Q: The target is the roadblock-type dynein light chain of Cryptococcus neoformans var. grubii.

Target sequence: MQSAPEVETTLARLSTYRNIRGVMVLTRTRHTADTSNTSDTAVLQTTGTVFEGDGGKRYASAVESIVGGVTKALKECDESDEPKFMRIRTKKHELIITPDDKYVLVVLQDPGQ

Starting nanobody, numbered sequentially along the chain: QVQLVESGGGLVQAGGSLRLSCAASGNIGIINIMGWYRQTPGSQRELVATILTIGNYLAGNTNYVDSVKGRFTISGDNAKNTVYLQMSSLKPEDTAVYYCNLEQFNLRVLEAYDYWGQGTQVTVSS

Modelled complex:
């Protein structure tokens, strides 16, 4: 389990940028991309009020669903492919998702110009 | 692992402009904070401007020290792993050694690494 002080320091530094609304680090479950019920146990660290409490759980669940759905779709095109970087512009924000083998970094930020 | 090469410093008259460049090479991860700090003799390094990069996304995630807002602009060319500082309306108070910095966030081990350039002198004459 990796919840060292260095993770907290890293998230704090990312959160100093004025457009950043929150940063979240998720641990990955290796077995399923579509498991929505691992949100609570999947969240390693957060910053930002948007990710406190139920907000954090909802975003973690949403991110797991997005990564799982994108992974499944990409595998239909190339079975050896996987997502490494996603930027999703919504009506209110931008959601950036960077999956890695063990962790997923999630950034919610204001849209840039 | 990462090397930073600064260029663009020099001597300029007050009111003038300079453009600093910092090219990064080596193992640049996906998540980086790049930018410049400056230092005058007898003082600690002061943040000037930084930009957050996540993959190829550079826009909108910048920080500036108050004394340079509106005069300095940080930007990047992600294809070249290069960050620029456009310095305009220069003042003698901007005279300093400017150091490029890259802070890399390695998600595999959840650690951050700092890399520094050797510095480039900017001198603004009155």

A: Every structure and binding outcome here is a prediction, with nothing measured.

Q: In CDR3, the binder's Phe105 rests against target Thr10. Is binding gained or reduced with F105W?

A: Neither; it's predicted to stay about the same, so the parent sequence stands. Tryptophan also reaches Leu11 and Leu14 on that target helix, which apparently has room for a bigger ring without rewarding it.

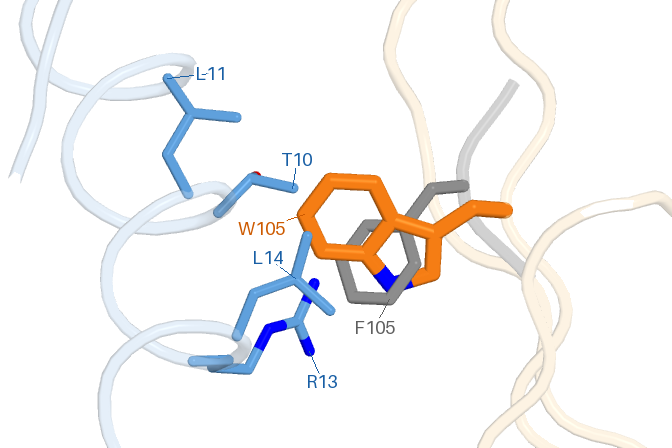
F105W beside target Thr10, Leu11, Arg13 and Leu14, with the old side chain gray, the new one orange and target residues blue. These views use one predicted model apiece and draw its polar contacts as dashes; the text follows the consensus of the predictions, so the two can differ.

Q: Binder Leu107, also in CDR3, touches target Leu105. Is binding preserved in the L107W variant?

A: No, it's predicted to fall, and the mutation is dropped. No reliable pose emerges, so it is only a guess that tryptophan is too bulky here.

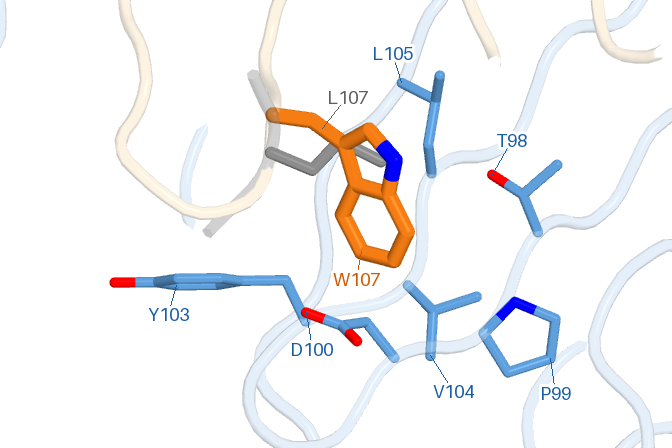
L107W near target Asp100, Tyr103 and Leu105.

Q: Binder Ile30 grazes target Lys84 and Thr98, Ile31 meets target Leu105, Ile54 lies on target Phe85 and Ile96, and Glu103 forms a salt bridge with target Arg13. Estimate whether I30L/I31V/I54V/E103D improves, impairs or maintains binding.

A: It likely impairs it, and the parent sequence stays. The pose is again uncertain. Shorter side chains may fail to reach their partners, but no individual mutation can be blamed.

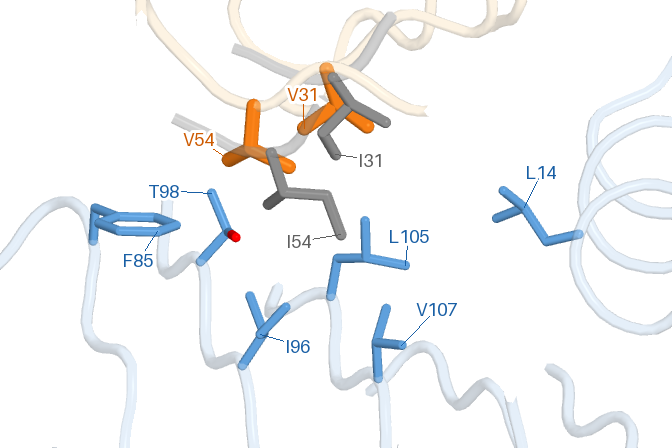
I54V and I31V near target Phe85, Ile96 and Leu105.

Q: Binder Ile54 and Leu107 have the contacts just described, while Glu111 and Asp114 have no steady partner. How would binding shift with I54L/L107I/E111K/D114N?

A: It would probably strengthen, and this becomes the parent sequence. Leu54 keeps only target Ile96, while Ile107 fits against target Asp100, Tyr103 and Leu105. Lys111 brushes target Gln2 and Glu6, Asn114 stays free, and binder Arg108 gains a salt bridge to target Asp100. Snugger packing or less negative charge near acidic target residues could explain it.

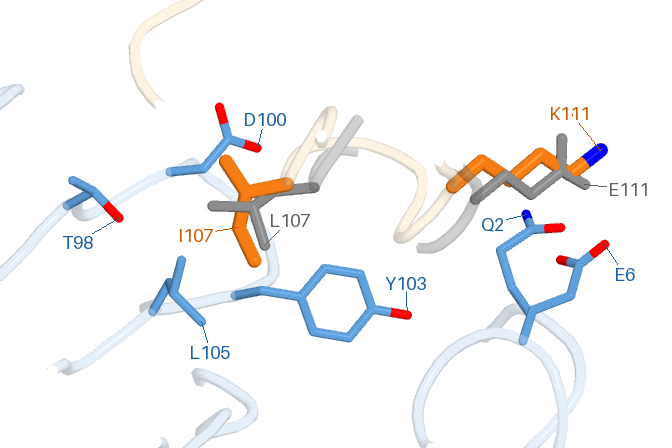
L107I and E111K with target Gln2, Glu6, Asp100, Tyr103 and Leu105.

Q: Binder Thr50 hydrogen-bonds to target Tyr17, and Phe105 now covers target Thr10, Arg13 and Leu14. Ile31 and Ile107 both touch target Leu105. Is binding gained or reduced with I31W/T50M/F105Y/I107L?

A: Reduced, by prediction, so these are discarded. The binder shifts, with Trp31 hydrogen-bonding to target Thr98 and Leu107 moving to target Val7, Val25 and Tyr103. Met50 touches Tyr17 without the hydrogen bond, and Tyr105 loses Arg13. The bulky Trp31 may push the binder out of its earlier fit.

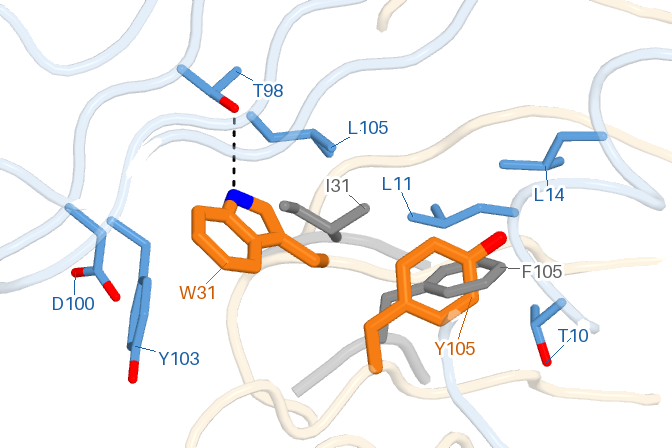
I31W and F105Y near target Thr10, Leu14, Thr98 and Leu105, with the old binder laid onto the new pose.

Q: Binder Ile31, in CDR1, sits on target Leu105. Is binding preserved in the I31L variant?

A: Yes, essentially preserved in the prediction, and the parent sequence keeps isoleucine. Leucine holds that contact and adds target Leu14. This greasy spot seems to accept either shape.

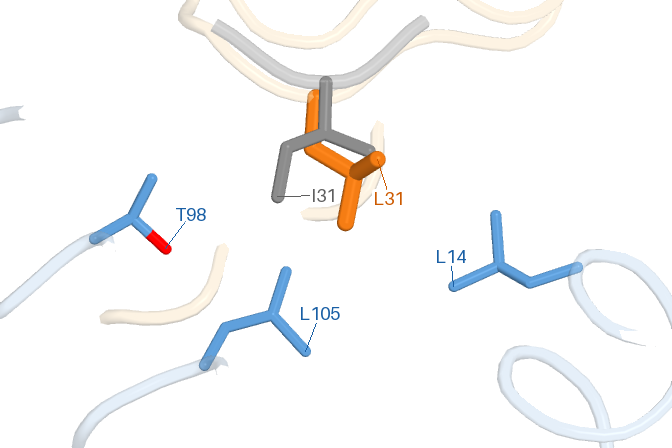
I31L with target Leu14, Thr98 and Leu105.

Q: Binder Tyr57, in CDR2, leans on target Arg87, and Phe105 on target Thr10, Arg13 and Leu14. Estimate whether Y57N/F105L improves, impairs or maintains binding.

A: It likely improves it, and both are carried forward. Asn57 still touches Arg87, while binder Leu105 meets the target's own Leu105. The pose shifts, bringing binder Ile31, Ile33 and Leu52 onto target Leu14. Smaller side chains may let the binder settle closer, though their contributions can't be separated.

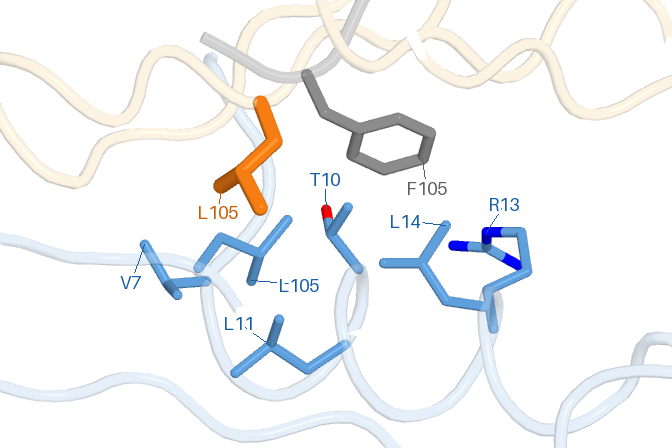
F105L among target Thr10, Arg13, Leu14 and Leu105.

Q: Binder Ile51 skims target Tyr17, Leu52 nestles against target Leu14, Tyr17 and Ile20, and Asn57 touches target Arg87. How would binding shift with I51V/L52K/N57D?

A: It would likely weaken, leaving the parent sequence in place. Val51 changes little, Lys52 adds a hydrogen bond to target Gln109, and Asp57 forms a salt bridge with Arg87. But Asp57 also nears the like-charged target Glu94, and Lys52 brings charge into a hydrophobic patch. Either could outweigh the new bonds.

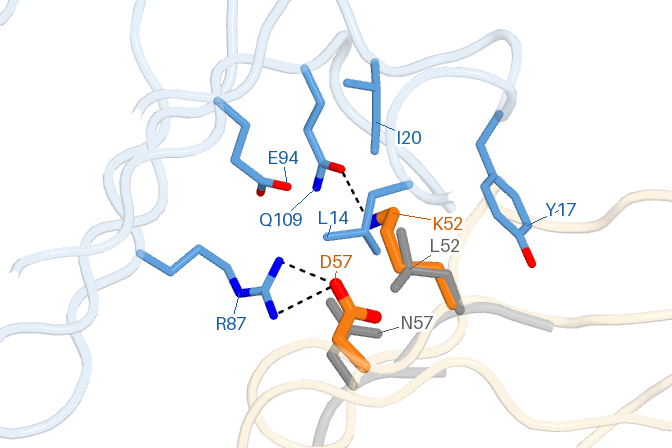
L52K and N57D with target Tyr17, Ile20, Arg87, Glu94 and Gln109.

Q: Binder Ile30 touches target Phe85, while Asn32 and Thr53 have no lasting contacts. Is binding gained or reduced with I30S/N32Y/T53N?

A: Gained, according to the prediction, and this is the new parent sequence. None of the new residues holds the target steadily, and the salt bridge from binder Arg108 to target Asp100 disappears. The contacts don't explain the gain.

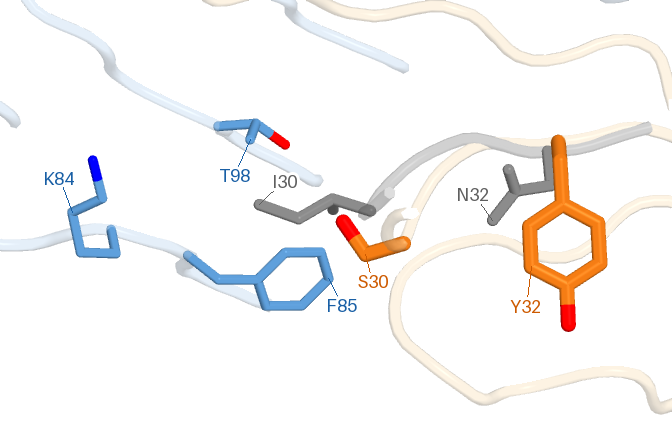
I30S and N32Y near target Lys84, Phe85 and Thr98.

Q: Binder Leu52 lies on target Leu14, Tyr17 and Ile20, Gly55 grazes target Phe85 and Arg87, and Leu105 meets target Leu105. Is binding preserved in the L52F/G55K/L105W variant?

A: No, it's predicted to drop sharply, and none is kept. Phe52 retains the same partners, Lys55 lies on Phe85, and Trp105 adds target Thr10, Leu11 and Leu14. However, binder Leu54 loses its backbone hydrogen bond to Arg87. Tryptophan was tolerated at 105 earlier, so the CDR2 mutations or the combined bulk may be responsible.

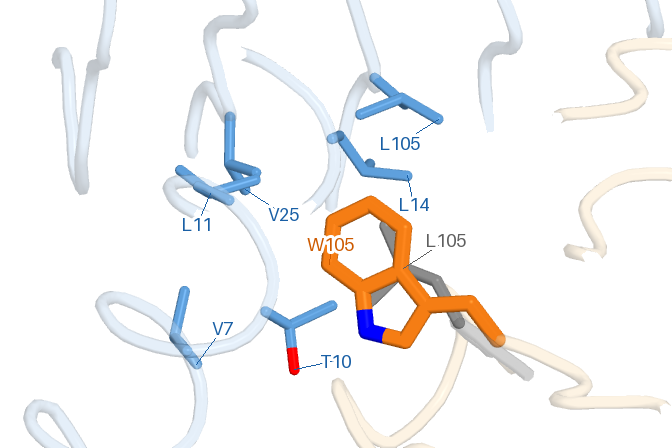
L105W among target Thr10, Leu11, Leu14 and Leu105.

Q: Binder Leu52 has those same partners, and Leu110, in CDR3, touches target Val7, Val25 and Tyr103. Estimate whether L52I/L110W improves, impairs or maintains binding.

A: It likely impairs it, so both leucines stay. Trp110 additionally reaches target Leu44, but Ile52 loses Ile20. Hydrogen bonds from binder Leu54 to target Arg87 and binder Asn63 to target Thr16 also vanish, suggesting a poorer fit around CDR2.

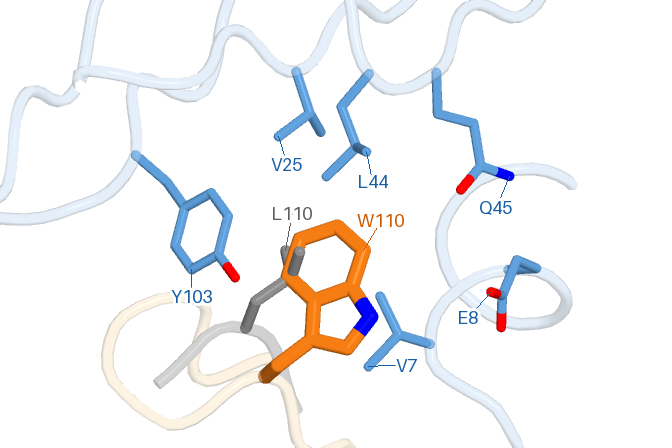
L110W with target Val7, Val25, Leu44 and Tyr103.

Q: Binder Asn56, in CDR2, has no steady partner. How would binding shift with N56G?

A: It would probably not shift, and asparagine stays. Glycine makes no steady contact either, so the side chain seems dispensable, although binder Leu54 loses its backbone bond to target Arg87.

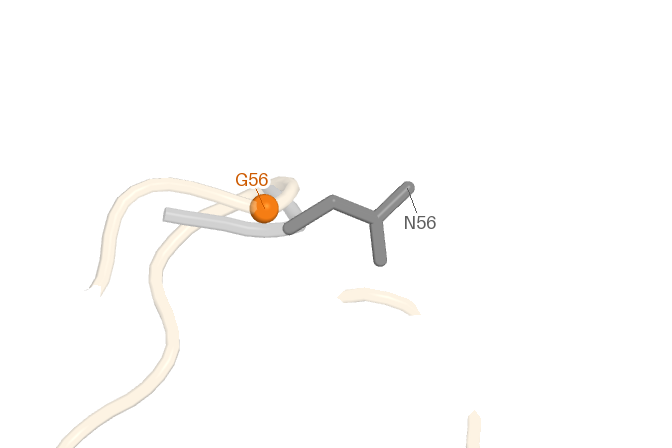
N56G, with no target residue close enough to be drawn.

Q: Binder Ile51 only skims target Tyr17. Is binding gained or reduced with I51N?

A: Neither; predicted binding is about level, and the parent sequence is unchanged. Asparagine skims Tyr17 too, suggesting this side chain matters little to the interface.

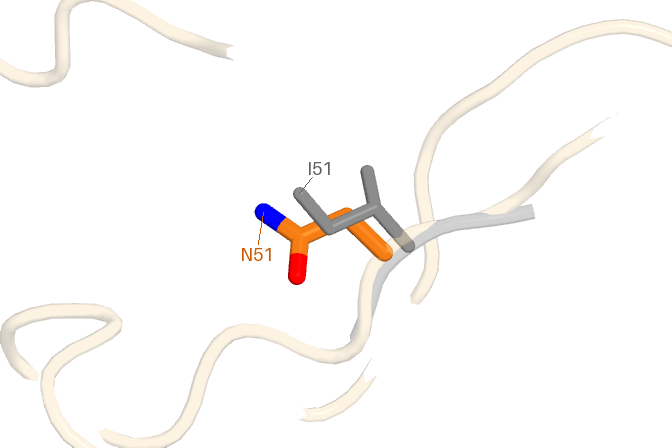
I51N, with no target residue near enough to show.

Q: Binder Gly29, in CDR1, makes no steady contact. Is binding preserved in the G29F variant?

A: Preserved and improved, the prediction says, so Phe29 joins the parent sequence. It has no steady partner itself, but binder Ser30 now touches target Phe85, Gly55 makes a backbone hydrogen bond to target Arg87, and binder Leu105 reaches target Val7. Replacing a flexible glycine may help indirectly by shaping the loop.

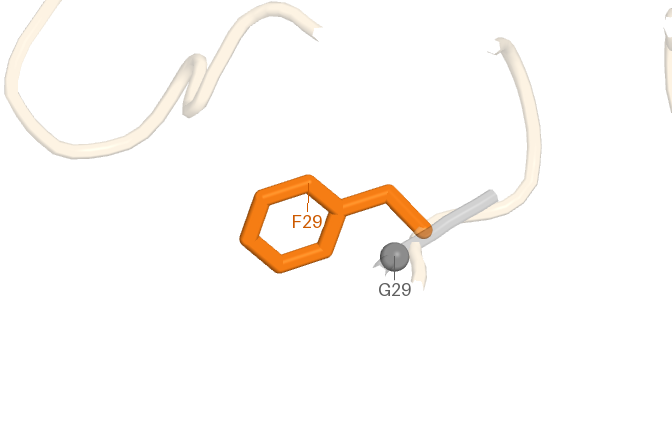
G29F, with no target residue within drawing range.

Q: Binder Ile51 brushes target Tyr17, Leu58 is free, and Leu105 touches target Val7 and Leu105. Estimate whether I51L/L58D/L105T improves, impairs or maintains binding.

A: It likely impairs it, and the variant is set aside. Leu51 has no steady contact, Asp58 grazes target Gln109, and Thr105 trades its hydrophobic partners for target Thr10. Binder Ile31 and Ile33 lose packing too. Threonine may be too small and polar for this patch.

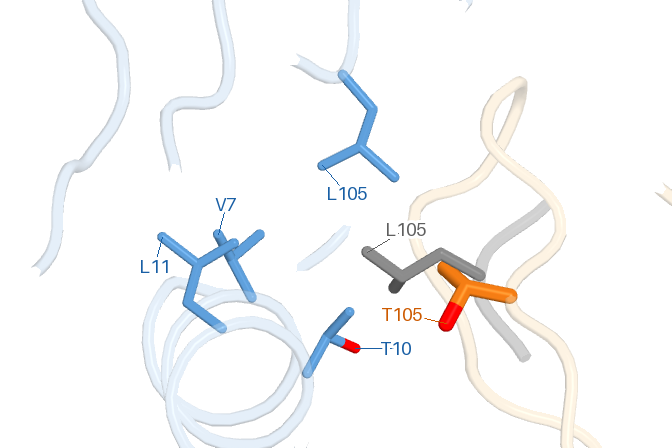
L105T near target Val7, Thr10, Leu11 and Leu105.

Q: Binder Leu52 touches target Tyr17 and Ile20, Asn56 skims target Arg87, Leu110 lies on target Val25 and Tyr103, and Ala112 meets target Glu6. How would binding shift with L52I/N56S/L110T/A112D?

A: It would likely weaken greatly, and the parent sequence stands. The binder moves: Ile52 loses Ile20, Ser56 rests on Arg87, Thr110 shifts to Glu6, and Asp112 loses contact. Lost hydrophobic packing and repulsion between Asp112 and Glu6 are both plausible causes.

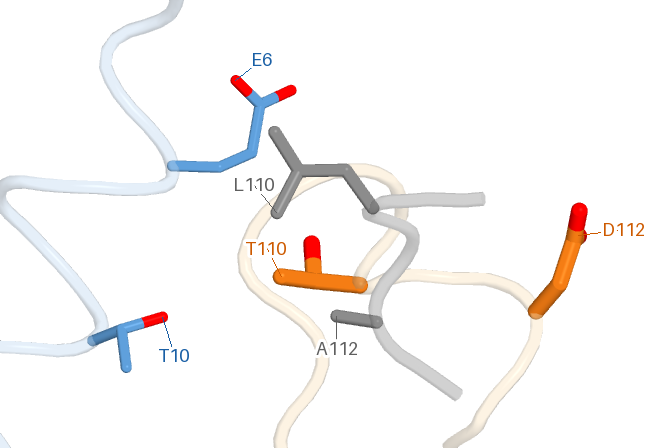
L110T and A112D near target Glu6 and Thr10, with the old binder laid onto the new pose.

Q: Which design is best overall?

A: The one carrying G29F/I30S/N32Y/T53N/I54L/Y57N/F105L/L107I/E111K/D114N. It is predicted to bind far better than the start, with a confidently modelled interface.

Final sequence: QVQLVESGGGLVQAGGSLRLSCAASGNIFSIYIMGWYRQTPGSQRELVATILNLGNNLAGNTNYVDSVKGRFTISGDNAKNTVYLQMSSLKPEDTAVYYCNLEQLNIRVLKAYNYWGQGTQVTVSS

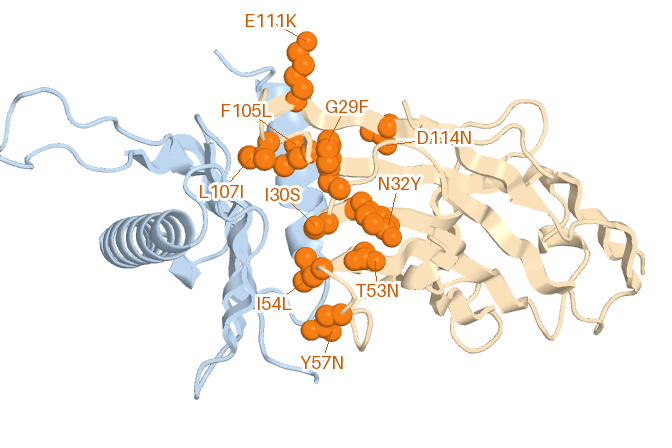
The final complex, with the target pale blue, the binder pale orange and side chains that differ from the start as orange spheres.

Q: What does this target want from a binder?

A: The predictions favor medium-sized aliphatic side chains across its helix and strands. Binder Ile31, Leu105 and Ile107 converge on target Leu105. Ile33 and Leu52 flank target Tyr17, Leu54 covers target Ile96 and Val107, and Leu110 covers target Val25 and Tyr103.

Polar contacts frame that core: binder Glu103 pairs with target Arg13, Thr50 bonds to target Tyr17, Asn63 to target Thr16, and the backbone at 54 and 55 to target Arg87. Phenylalanine at binder position 29 is favored even without steady contact.

The predictions argue against tryptophan at binder position 107. More tentatively, since these mutations came in groups, they disfavor replacing Leu52 or Leu110, threonine at 105, and acidic residues near target Glu6 or Glu94. Extra contacts from a larger side chain are not enough to improve predicted binding.